# Sequence edits in a helical minibinder against the metal-binding domain of Ada

## The target and its binding site

The target is the metal-binding domain of Ada, a bacterial protein that takes part in the repair of alkylated DNA.

Target sequence: MENKSNSKLIWKLVGLNGKIYLSEIPGTIGGNKLTRIYGMLDCQVAVRAIERGGYVNNRIFFLDEKTAIAAGYRPCAACMPEQYAIWKQKS

The site combines a greasy surface with a few charged residues. W11 and F61 supply aromatic surface on strands, alongside K12 and R59. L9, I10, P26 and L41 lie in loops, and V47, I50 and V56 in helices. Two acidic residues, D42 in a loop and E51 in a helix, offer negative charge.

Every structure and every change in binding described here was computed by a model; none was observed in an experiment.

## The starting design

The binder is an 88-residue helical minibinder.

Starting sequence: MKKLKRKKKQKKVLKIARRYAKVARKKKKKGKFTAHTLMIISQLMRYRFRKLGVSKKKAFKIAILAIQYGVNGFDPKIEKKIIKAIKQ

Computed backbone of the complex, before any changes:
Amino acid sequence: MENKSNSKLIWKLVGLNGKIYLSEIPGTIGGNKLTRIYGMLDCQVAVRAIERGGYVNNRIFFLDEKTAIAAGYRPCAACMPEQYAIWKQKS
Amino acid sequence: MKKLKRKKKQKKVLKIARRYAKVARKKKKKGKFTAHTLMIISQLMRYRFRKLGVSKKKAFKIAILAIQYGVNGFDPKIEKKIIKAIKQ
Repeated sequence: MENKSNSKLIWKLVGLNGKIYLSEIPGTIGGNKLTRIYGMLDCQVAVRAIERGGYVNNRIFFLDEKTAIAAGYRPCAACMPEQYAIWKQKS
Repeated sequence: MKKLKRKKKQKKVLKIARRYAKVARKKKKKGKFTAHTLMIISQLMRYRFRKLGVSKKKAFKIAILAIQYGVNGFDPKIEKKIIKAIKQ
């Protein structure tokens, strides 16, 4: 894991079917692998949970919303209410 | 005046960047700086910058520089880049 010289930053993302992969491109969507909820990186609810410490081990990141949906995650009602409403109608 | 408020914001951004650089350094020295930790530290720092009115692109740029600053043992050349990015 450690790279002492000239290393690019490598990001840990979750892809289709929940598989972990390493990426040179950072993710744009965050997720909770326990609750199966995805949301915005700047979601206040998610950030507060991370700051309390209990969420860090369950925090994951997706390249985009399409990937999160394909991996079986539902949108956060707080930061993505329109997407949540659409999802709720289908479920 | 707007100039004074901008300088106060820039000082807050720099303080946050230095705080998270120390976090990144601590993780690195303990052998705990991973790709996952990078995402977490980046997300927390960018959130705080965004709350101060920093644009998404600028928040990301500063966050990456701050992490690199800590990981590379507080290289002064990187700190100069952080200060420059904050002022742009």

Helix 2 of the binder supplied most of the interface. Its A35, L38, M39 and S42 met the target's W11, while I40 reached I50, V56, R59 and F61. H36 made a side-chain hydrogen bond to the backbone of V56, and Q43 bonded to the backbone of L41 and to R59. L44 sat against I50, Y47 lay near D42, Q44 and V47, and R48 formed a salt bridge with E51. From helix 3, F60 touched W11 and P26, and I64 touched L9 and W11.

## The first turns of helix 2

The first mutant carried K28Y/A35D/H36D/L38F. It is expected to be a much weaker binder than the starting design, which was kept. K28, in helix 1, had no lasting contact with the target, but A35, H36 and L38 all did. The model could not place the mutant reliably, so its new contacts are unknown. One plausible contributor is A35D, which would set a charge against the aromatic W11, though the four edits cannot be separated.

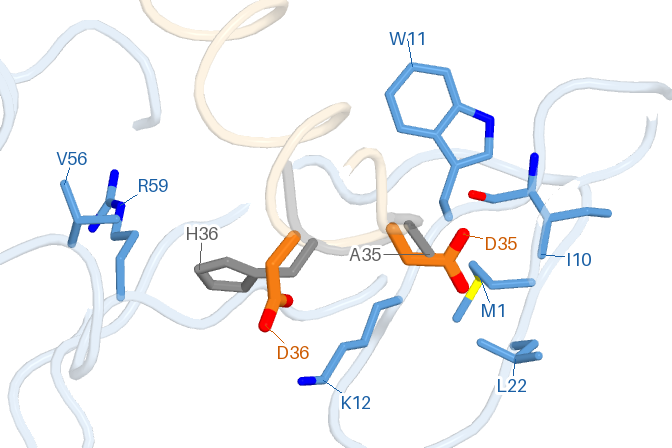
Edits A35D and H36D laid onto the earlier design's pose, with the old side chains gray, the new ones orange and target residues such as W11, K12, V56 and R59 blue. The close-ups each come from a single predicted structure, whose polar contacts are dashed; the text follows the consensus of the predictions, so the two can differ.

The next mutant, H36L, changed one residue. Its predicted affinity is lower, and the edit was dropped. H36 had bonded to the backbone of the target's V56 and rested on R59. No trustworthy pose was obtained for L36, but leucine cannot form a side-chain hydrogen bond, which probably accounts for part of the loss.

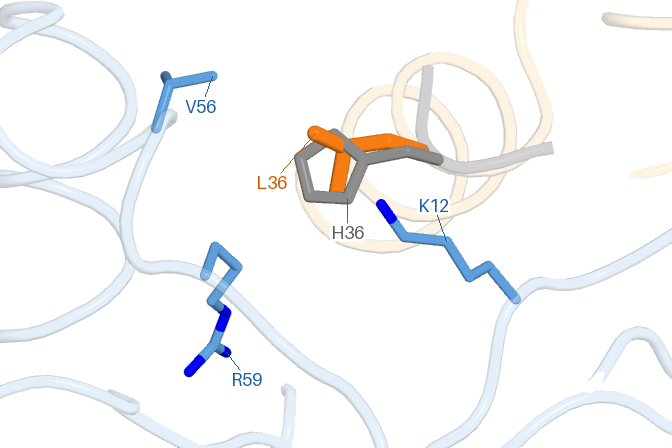
Edit H36L, shown with target residues K12, V56 and R59.

## Position 43 and the loop at L41 and D42

Mutant Q43N/K56R paired an edit in helix 2 with one in helix 3. Predicted binding is improved, and this mutant became the best design so far. N43 kept both of Q43's hydrogen bonds, to the backbone of the target's L41 and to R59, and still touched F61. K56 had made no lasting contact, whereas R56 formed a salt bridge with D42, and the binder's unedited R50 gained one too. The added charge pairing with D42 is a likely source of the gain, but the two edits were not tested apart.

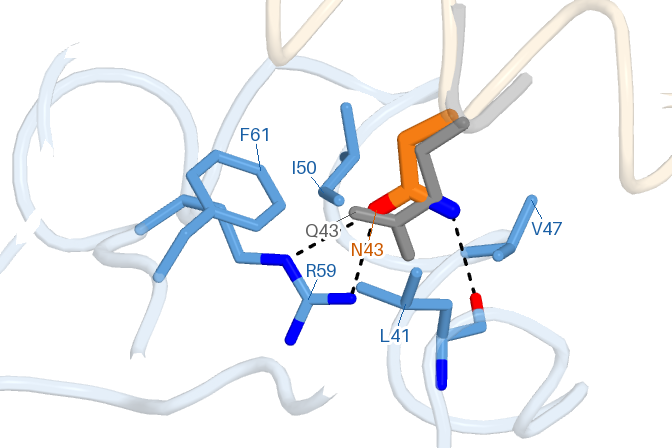
Edit Q43N, shown with target residues L41, V47, I50, R59 and F61.

Mutant L38Y/N43L came next, with both edits in helix 2. It is predicted to diminish binding severely and was not carried forward. L38 had lain against the target's L9 and W11, and N43 had held its two hydrogen bonds. The mutant's pose was too uncertain to read. Leucine at 43 could not replace those bonds, which may explain some of the loss; the share due to the bulkier Y38 is unknown.

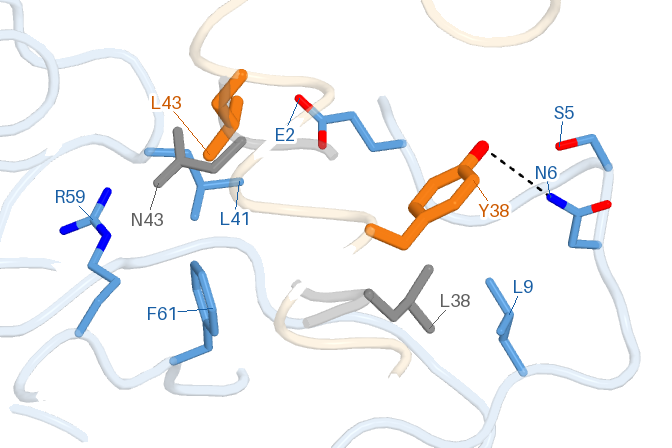
Edits L38Y and N43L, shown with target residues including L9, L41, R59 and F61.

## The surface around W11

Mutant A35K/M39E/L44I/F60I spread four edits over helices 2 and 3. The model gives a predicted loss, so the best design so far stood. K35 gave up A35's contacts with the target's W11 and K12. E39 still touched W11 and F61 and added a hydrogen bond to the backbone of K12. I44 moved from I50 to V47, and I60 kept P26 but lost W11. Because the whole binder also settled in a different pose, the loss cannot be assigned to any one edit.

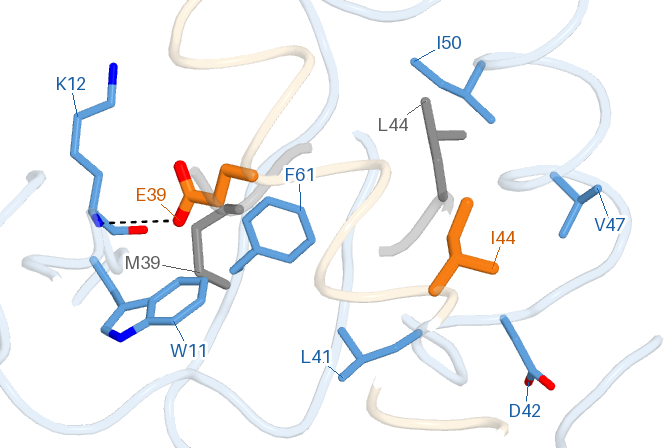
Edits M39E and L44I, shown with target residues including W11, K12, V47, I50 and F61.

Mutant S42G removed a small side chain from the middle of helix 2. It is expected to be a far weaker binder and was set aside. S42 had touched the target's W11. The mutant had no dependable pose, but glycine has no side chain with which to make that contact, a probable part of the reason.

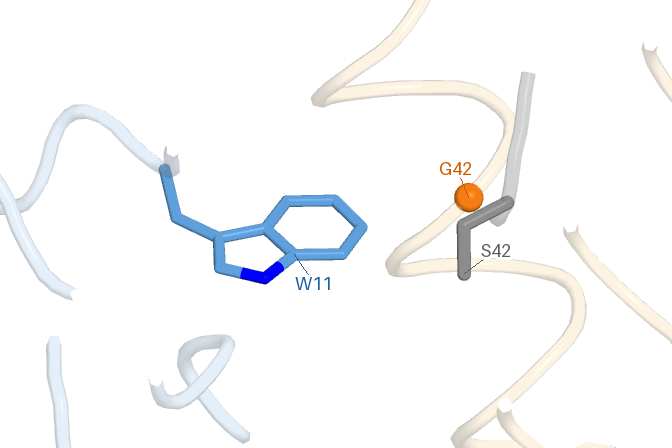
Edit S42G, shown with target residue W11.

## The side of helix 2 facing V56 and E51

Mutant H36M/R48N altered two polar contacts of helix 2. Predicted affinity is much lower, and neither edit was retained. H36 had bonded to the backbone of the target's V56, and R48 had paired with E51. The pose was again unreliable. Neutral asparagine cannot form a salt bridge, and methionine is a poor stand-in for histidine's hydrogen bond, so either change could have contributed.

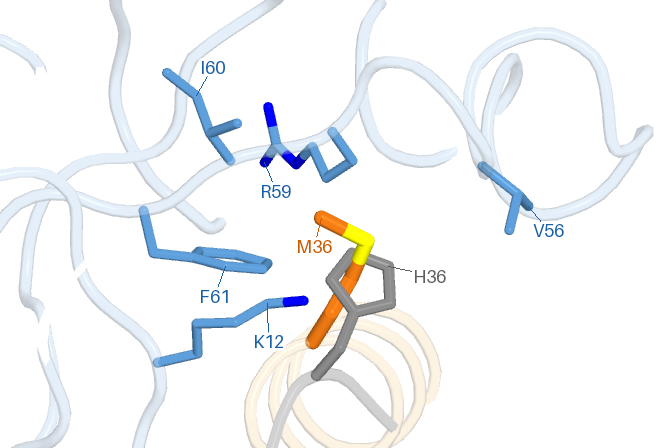
Edit H36M, shown with target residues K12, V56, R59, I60 and F61.

Mutant I40V trimmed a greasy side chain. Predicted binding is reduced, and I40 was kept. That isoleucine had nestled against the target's R59 and F61. V40 could not be placed with confidence, but valine is smaller and would probably fill the same spot less well.

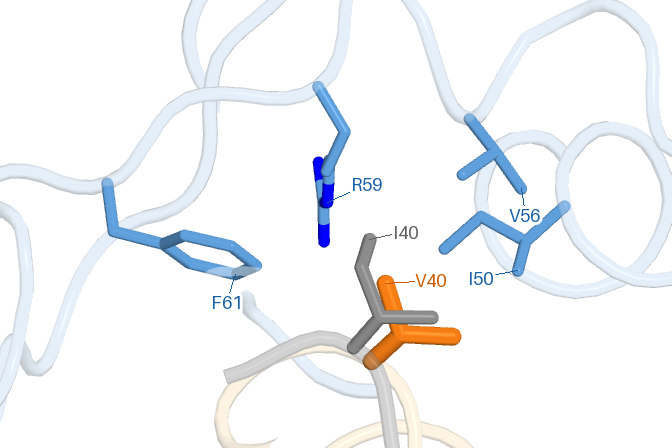
Edit I40V, shown with target residues I50, V56, R59 and F61.

Mutant R48E reversed a charge. This brought a large predicted loss, and the best design so far was unchanged. R48 had formed a salt bridge with the target's E51. No firm pose emerged for the mutant, but glutamate there would face another negative charge, and repulsion is the likely cause.

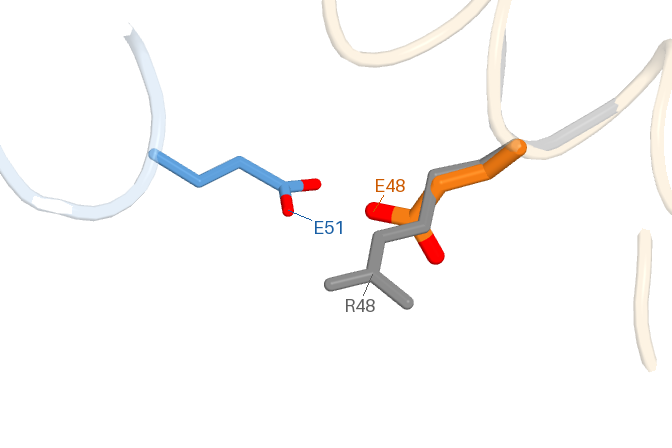
Edit R48E laid onto the earlier design's pose, shown with target residue E51.

## Positions 38, 39 and 43 together with their neighbors

Mutant L38I exchanged one greasy residue for another of equal size. It is expected to be a weaker binder, and L38 remained. L38 had covered the target's L9 and W11, and the model was unsure where the mutant would sit. Since the two side chains differ only in branching, shape may matter here.

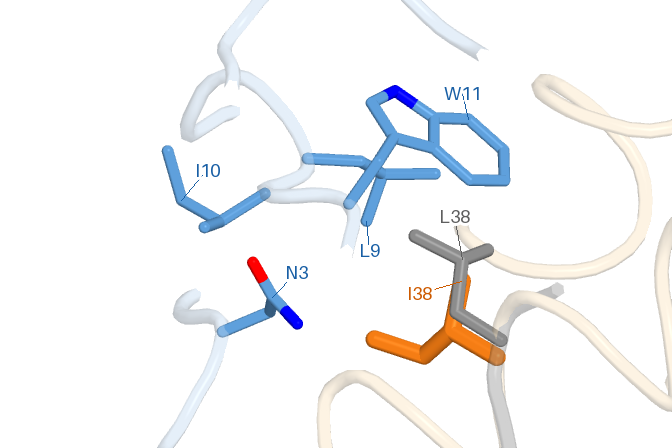
Edit L38I, shown with target residues N3, L9, I10 and W11.

Mutant M39L/N43D/R56K/Q68E made two edits in helix 2 and two in helix 3. It is predicted to weaken binding greatly and was not adopted. In the best design so far, M39 touched the target's W11 and F61, N43 bonded to R59 and the L41 backbone, R56 paired with D42, and Q68 touched L9. The mutant's own contacts could not be resolved. D43 would bring negative charge close to D42, a possible contributor among four inseparable edits.

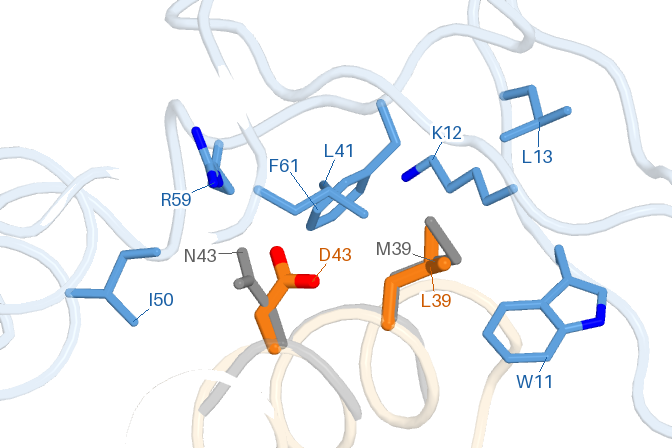
Edits M39L and N43D laid onto the earlier design's pose, shown with target residues including W11, L41, R59 and F61.

Mutant A35L/L38Q/N43H/R50I placed all four edits in helix 2. The predicted loss is large, and the mutant was rejected. The residues replaced had met W11 and K12 (A35), L9 and W11 (L38), L41, R59 and F61 (N43), and D42 (R50), all on the target. The model offered no reliable pose. Isoleucine at 50 cannot pair with D42, which may be one cost, but the effect of each edit remains hidden.

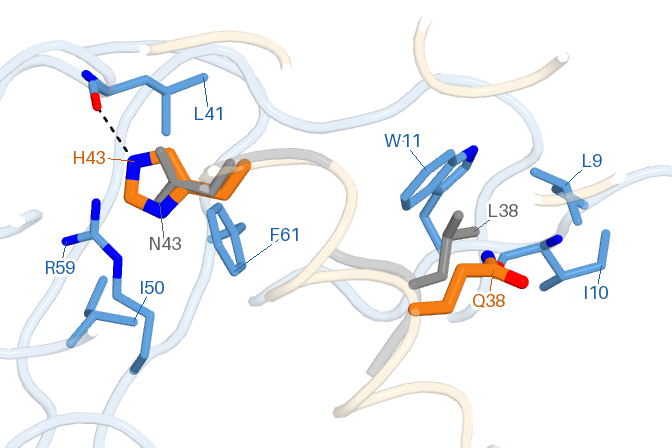
Edits L38Q and N43H, shown with target residues including L9, W11, L41, R59 and F61.

## From I50 to the W11 and F61 pair

Mutant L44M edited the residue resting on the target's I50. Predicted affinity is lower, and L44 stayed. M44 in fact touched more of the target, reaching V47 and E51 as well as I50, so the contacts do not explain the result. Methionine's greater flexibility may carry a cost.

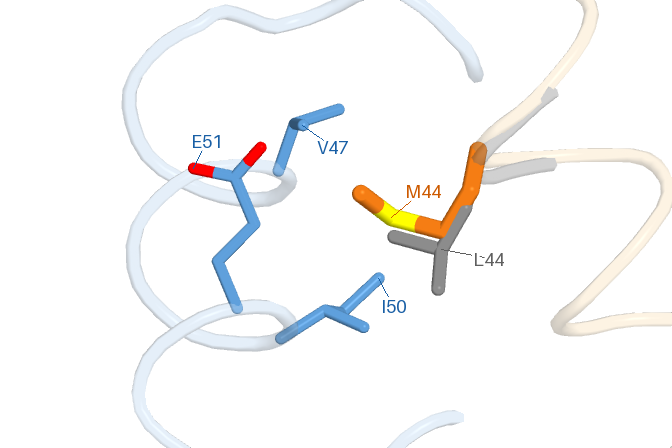
Edit L44M, shown with target residues V47, I50 and E51.

Mutant M39G stripped position 39 of its side chain. This is predicted to boost binding strongly, and the mutant became the best design so far. M39 had lain against the target's W11 and F61, while G39 only grazes them. The contacts alone would not have suggested a gain; perhaps a bulky side chain was crowded at this point.

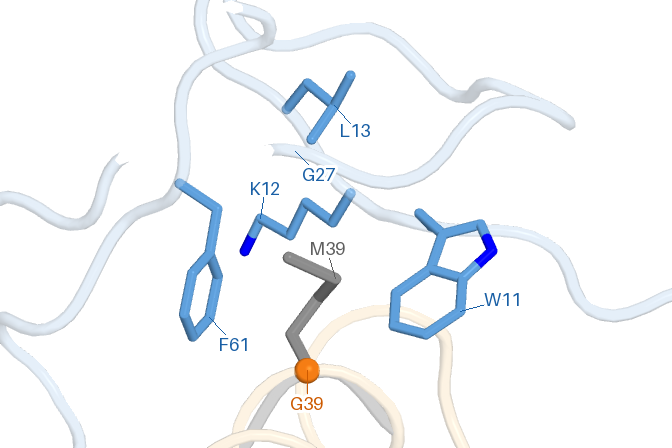
Edit M39G, shown with target residues W11, K12, L13, G27 and F61.

## Helix 3 and the edge at L9 and I10

Mutant L38Q/F60M/I64V/F74L combined one edit in helix 2, two in helix 3 and one in a loop. It brought a further predicted gain and became the best design so far. Q38 still touched the target's L9 and W11 and added a hydrogen bond to the backbone of I10. M60 kept P26 but left W11, V64 kept W11 but left L9, and position 74 had no lasting contact before or after. Elsewhere, the binder's R46 gained a hydrogen bond to the backbone of G27, N43 touched L41 and R50 touched D42, while A35 lost W11 and K12. Glutamine's ability to combine contact with hydrogen bonding may have helped, but no single edit can take the credit.

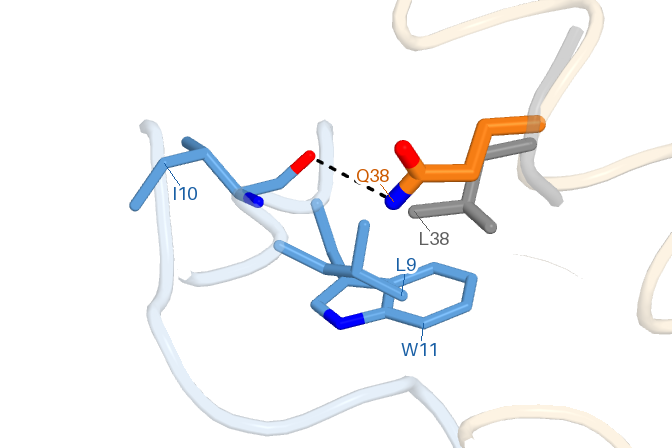
Edit L38Q, shown with target residues L9, I10 and W11.

## Helix 4 and the helices behind the interface

Mutant K81E reversed a charge in helix 4. Predicted binding is essentially unchanged, and the edit was not carried forward. Neither K81 nor E81 had a lasting contact with the target, which fits the flat result.

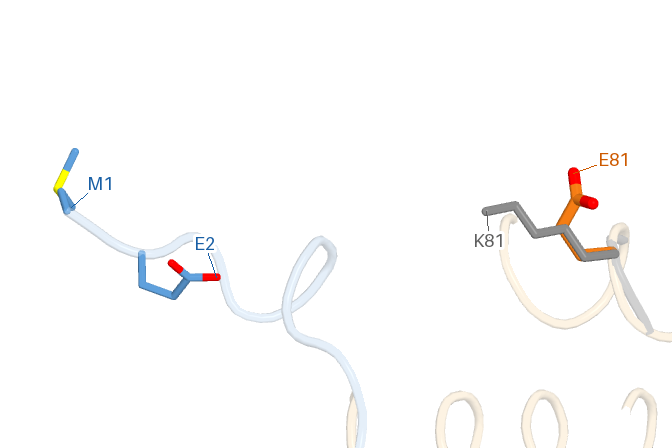
Edit K81E, shown with target residues M1 and E2.

Mutant R6K/G39S/N43Q/A85K touched helices 1, 2 and 4. It is expected to be a weaker binder, so the best design so far held. Positions 6 and 85 had no lasting contact in either version. Q43 repeated N43's contacts with the target's L41, R59 and F61, S39 met W11 and F61 more fully than G39, and the binder's I40 gained I50. The contacts therefore do not account for the loss, although it would fit a preference for no side chain at 39.

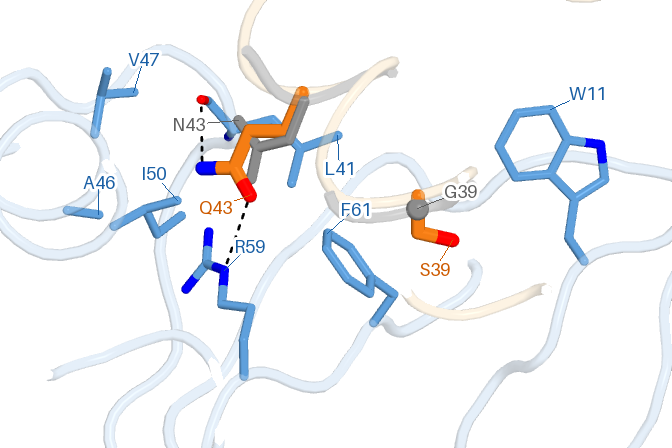
Edits G39S and N43Q, shown with target residues including W11, L41, I50, R59 and F61.

## S42 and V64 beside W11 and P26

Mutant S42D/V64I edited helices 2 and 3. Predicted affinity came out about the same, and neither edit was adopted. D42 of the binder kept S42's contact with the target's W11, while I64 exchanged W11 for P26. Both replacements still touched the target, which may be why little changed.

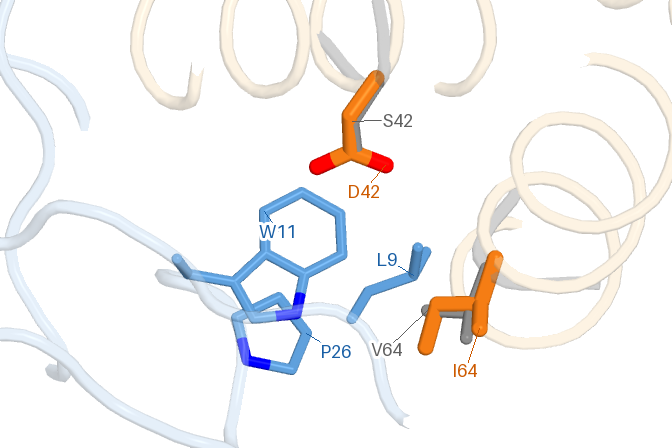
Edits S42D and V64I, shown with target residues L9, W11 and P26.

## The final design

The best design overall was the L38Q/F60M/I64V/F74L mutant, which also carried Q43N, K56R and M39G from earlier rounds. Its predicted gain over the starting design is large, and the model is confident of its interface. Whether it binds in reality is unknown.

Final sequence: MKKLKRKKKQKKVLKIARRYAKVARKKKKKGKFTAHTQGIISNLMRYRFRKLGVSRKKAMKIAVLAIQYGVNGLDPKIEKKIIKAIKQ

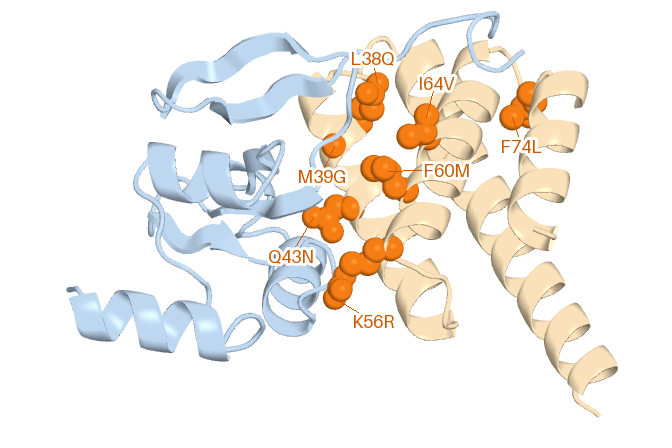
The whole final complex, with the target pale blue, the binder pale orange and the side chains that differ from the start as orange spheres.

## What this target wants from a binder

The predictions favor a helix that meets the target's W11, F61 and I50 with modest, well-fitted side chains and answers its acidic residues with arginine.

The clearest lessons come from single edits. Position 48 favors arginine opposite E51, and glutamate should be avoided. Position 36 favors histidine over leucine, 40 isoleucine over valine, and 44 leucine over methionine. Position 42 needs a side chain: glycine was costly, while aspartate, tested alongside V64I, seemed tolerable. Position 39 favors glycine over methionine, and the mutants bearing glutamate, leucine or serine there all lost, though always with other edits.

Other lessons are less certain. Asparagine at 43 appeared in every improved design, while leucine, aspartate and histidine occurred only in poor combinations. Arginines at 50 and 56 suit D42, but neither was tested alone. At 38, isoleucine was worse than leucine, and glutamine appeared in both a failed and a successful combination, so its value may depend on its neighbors. In helix 3, methionine at 60 and valine or isoleucine at 64 look acceptable.

Finally, more contact did not always mean stronger predicted binding, as L44M and M39G showed from opposite directions.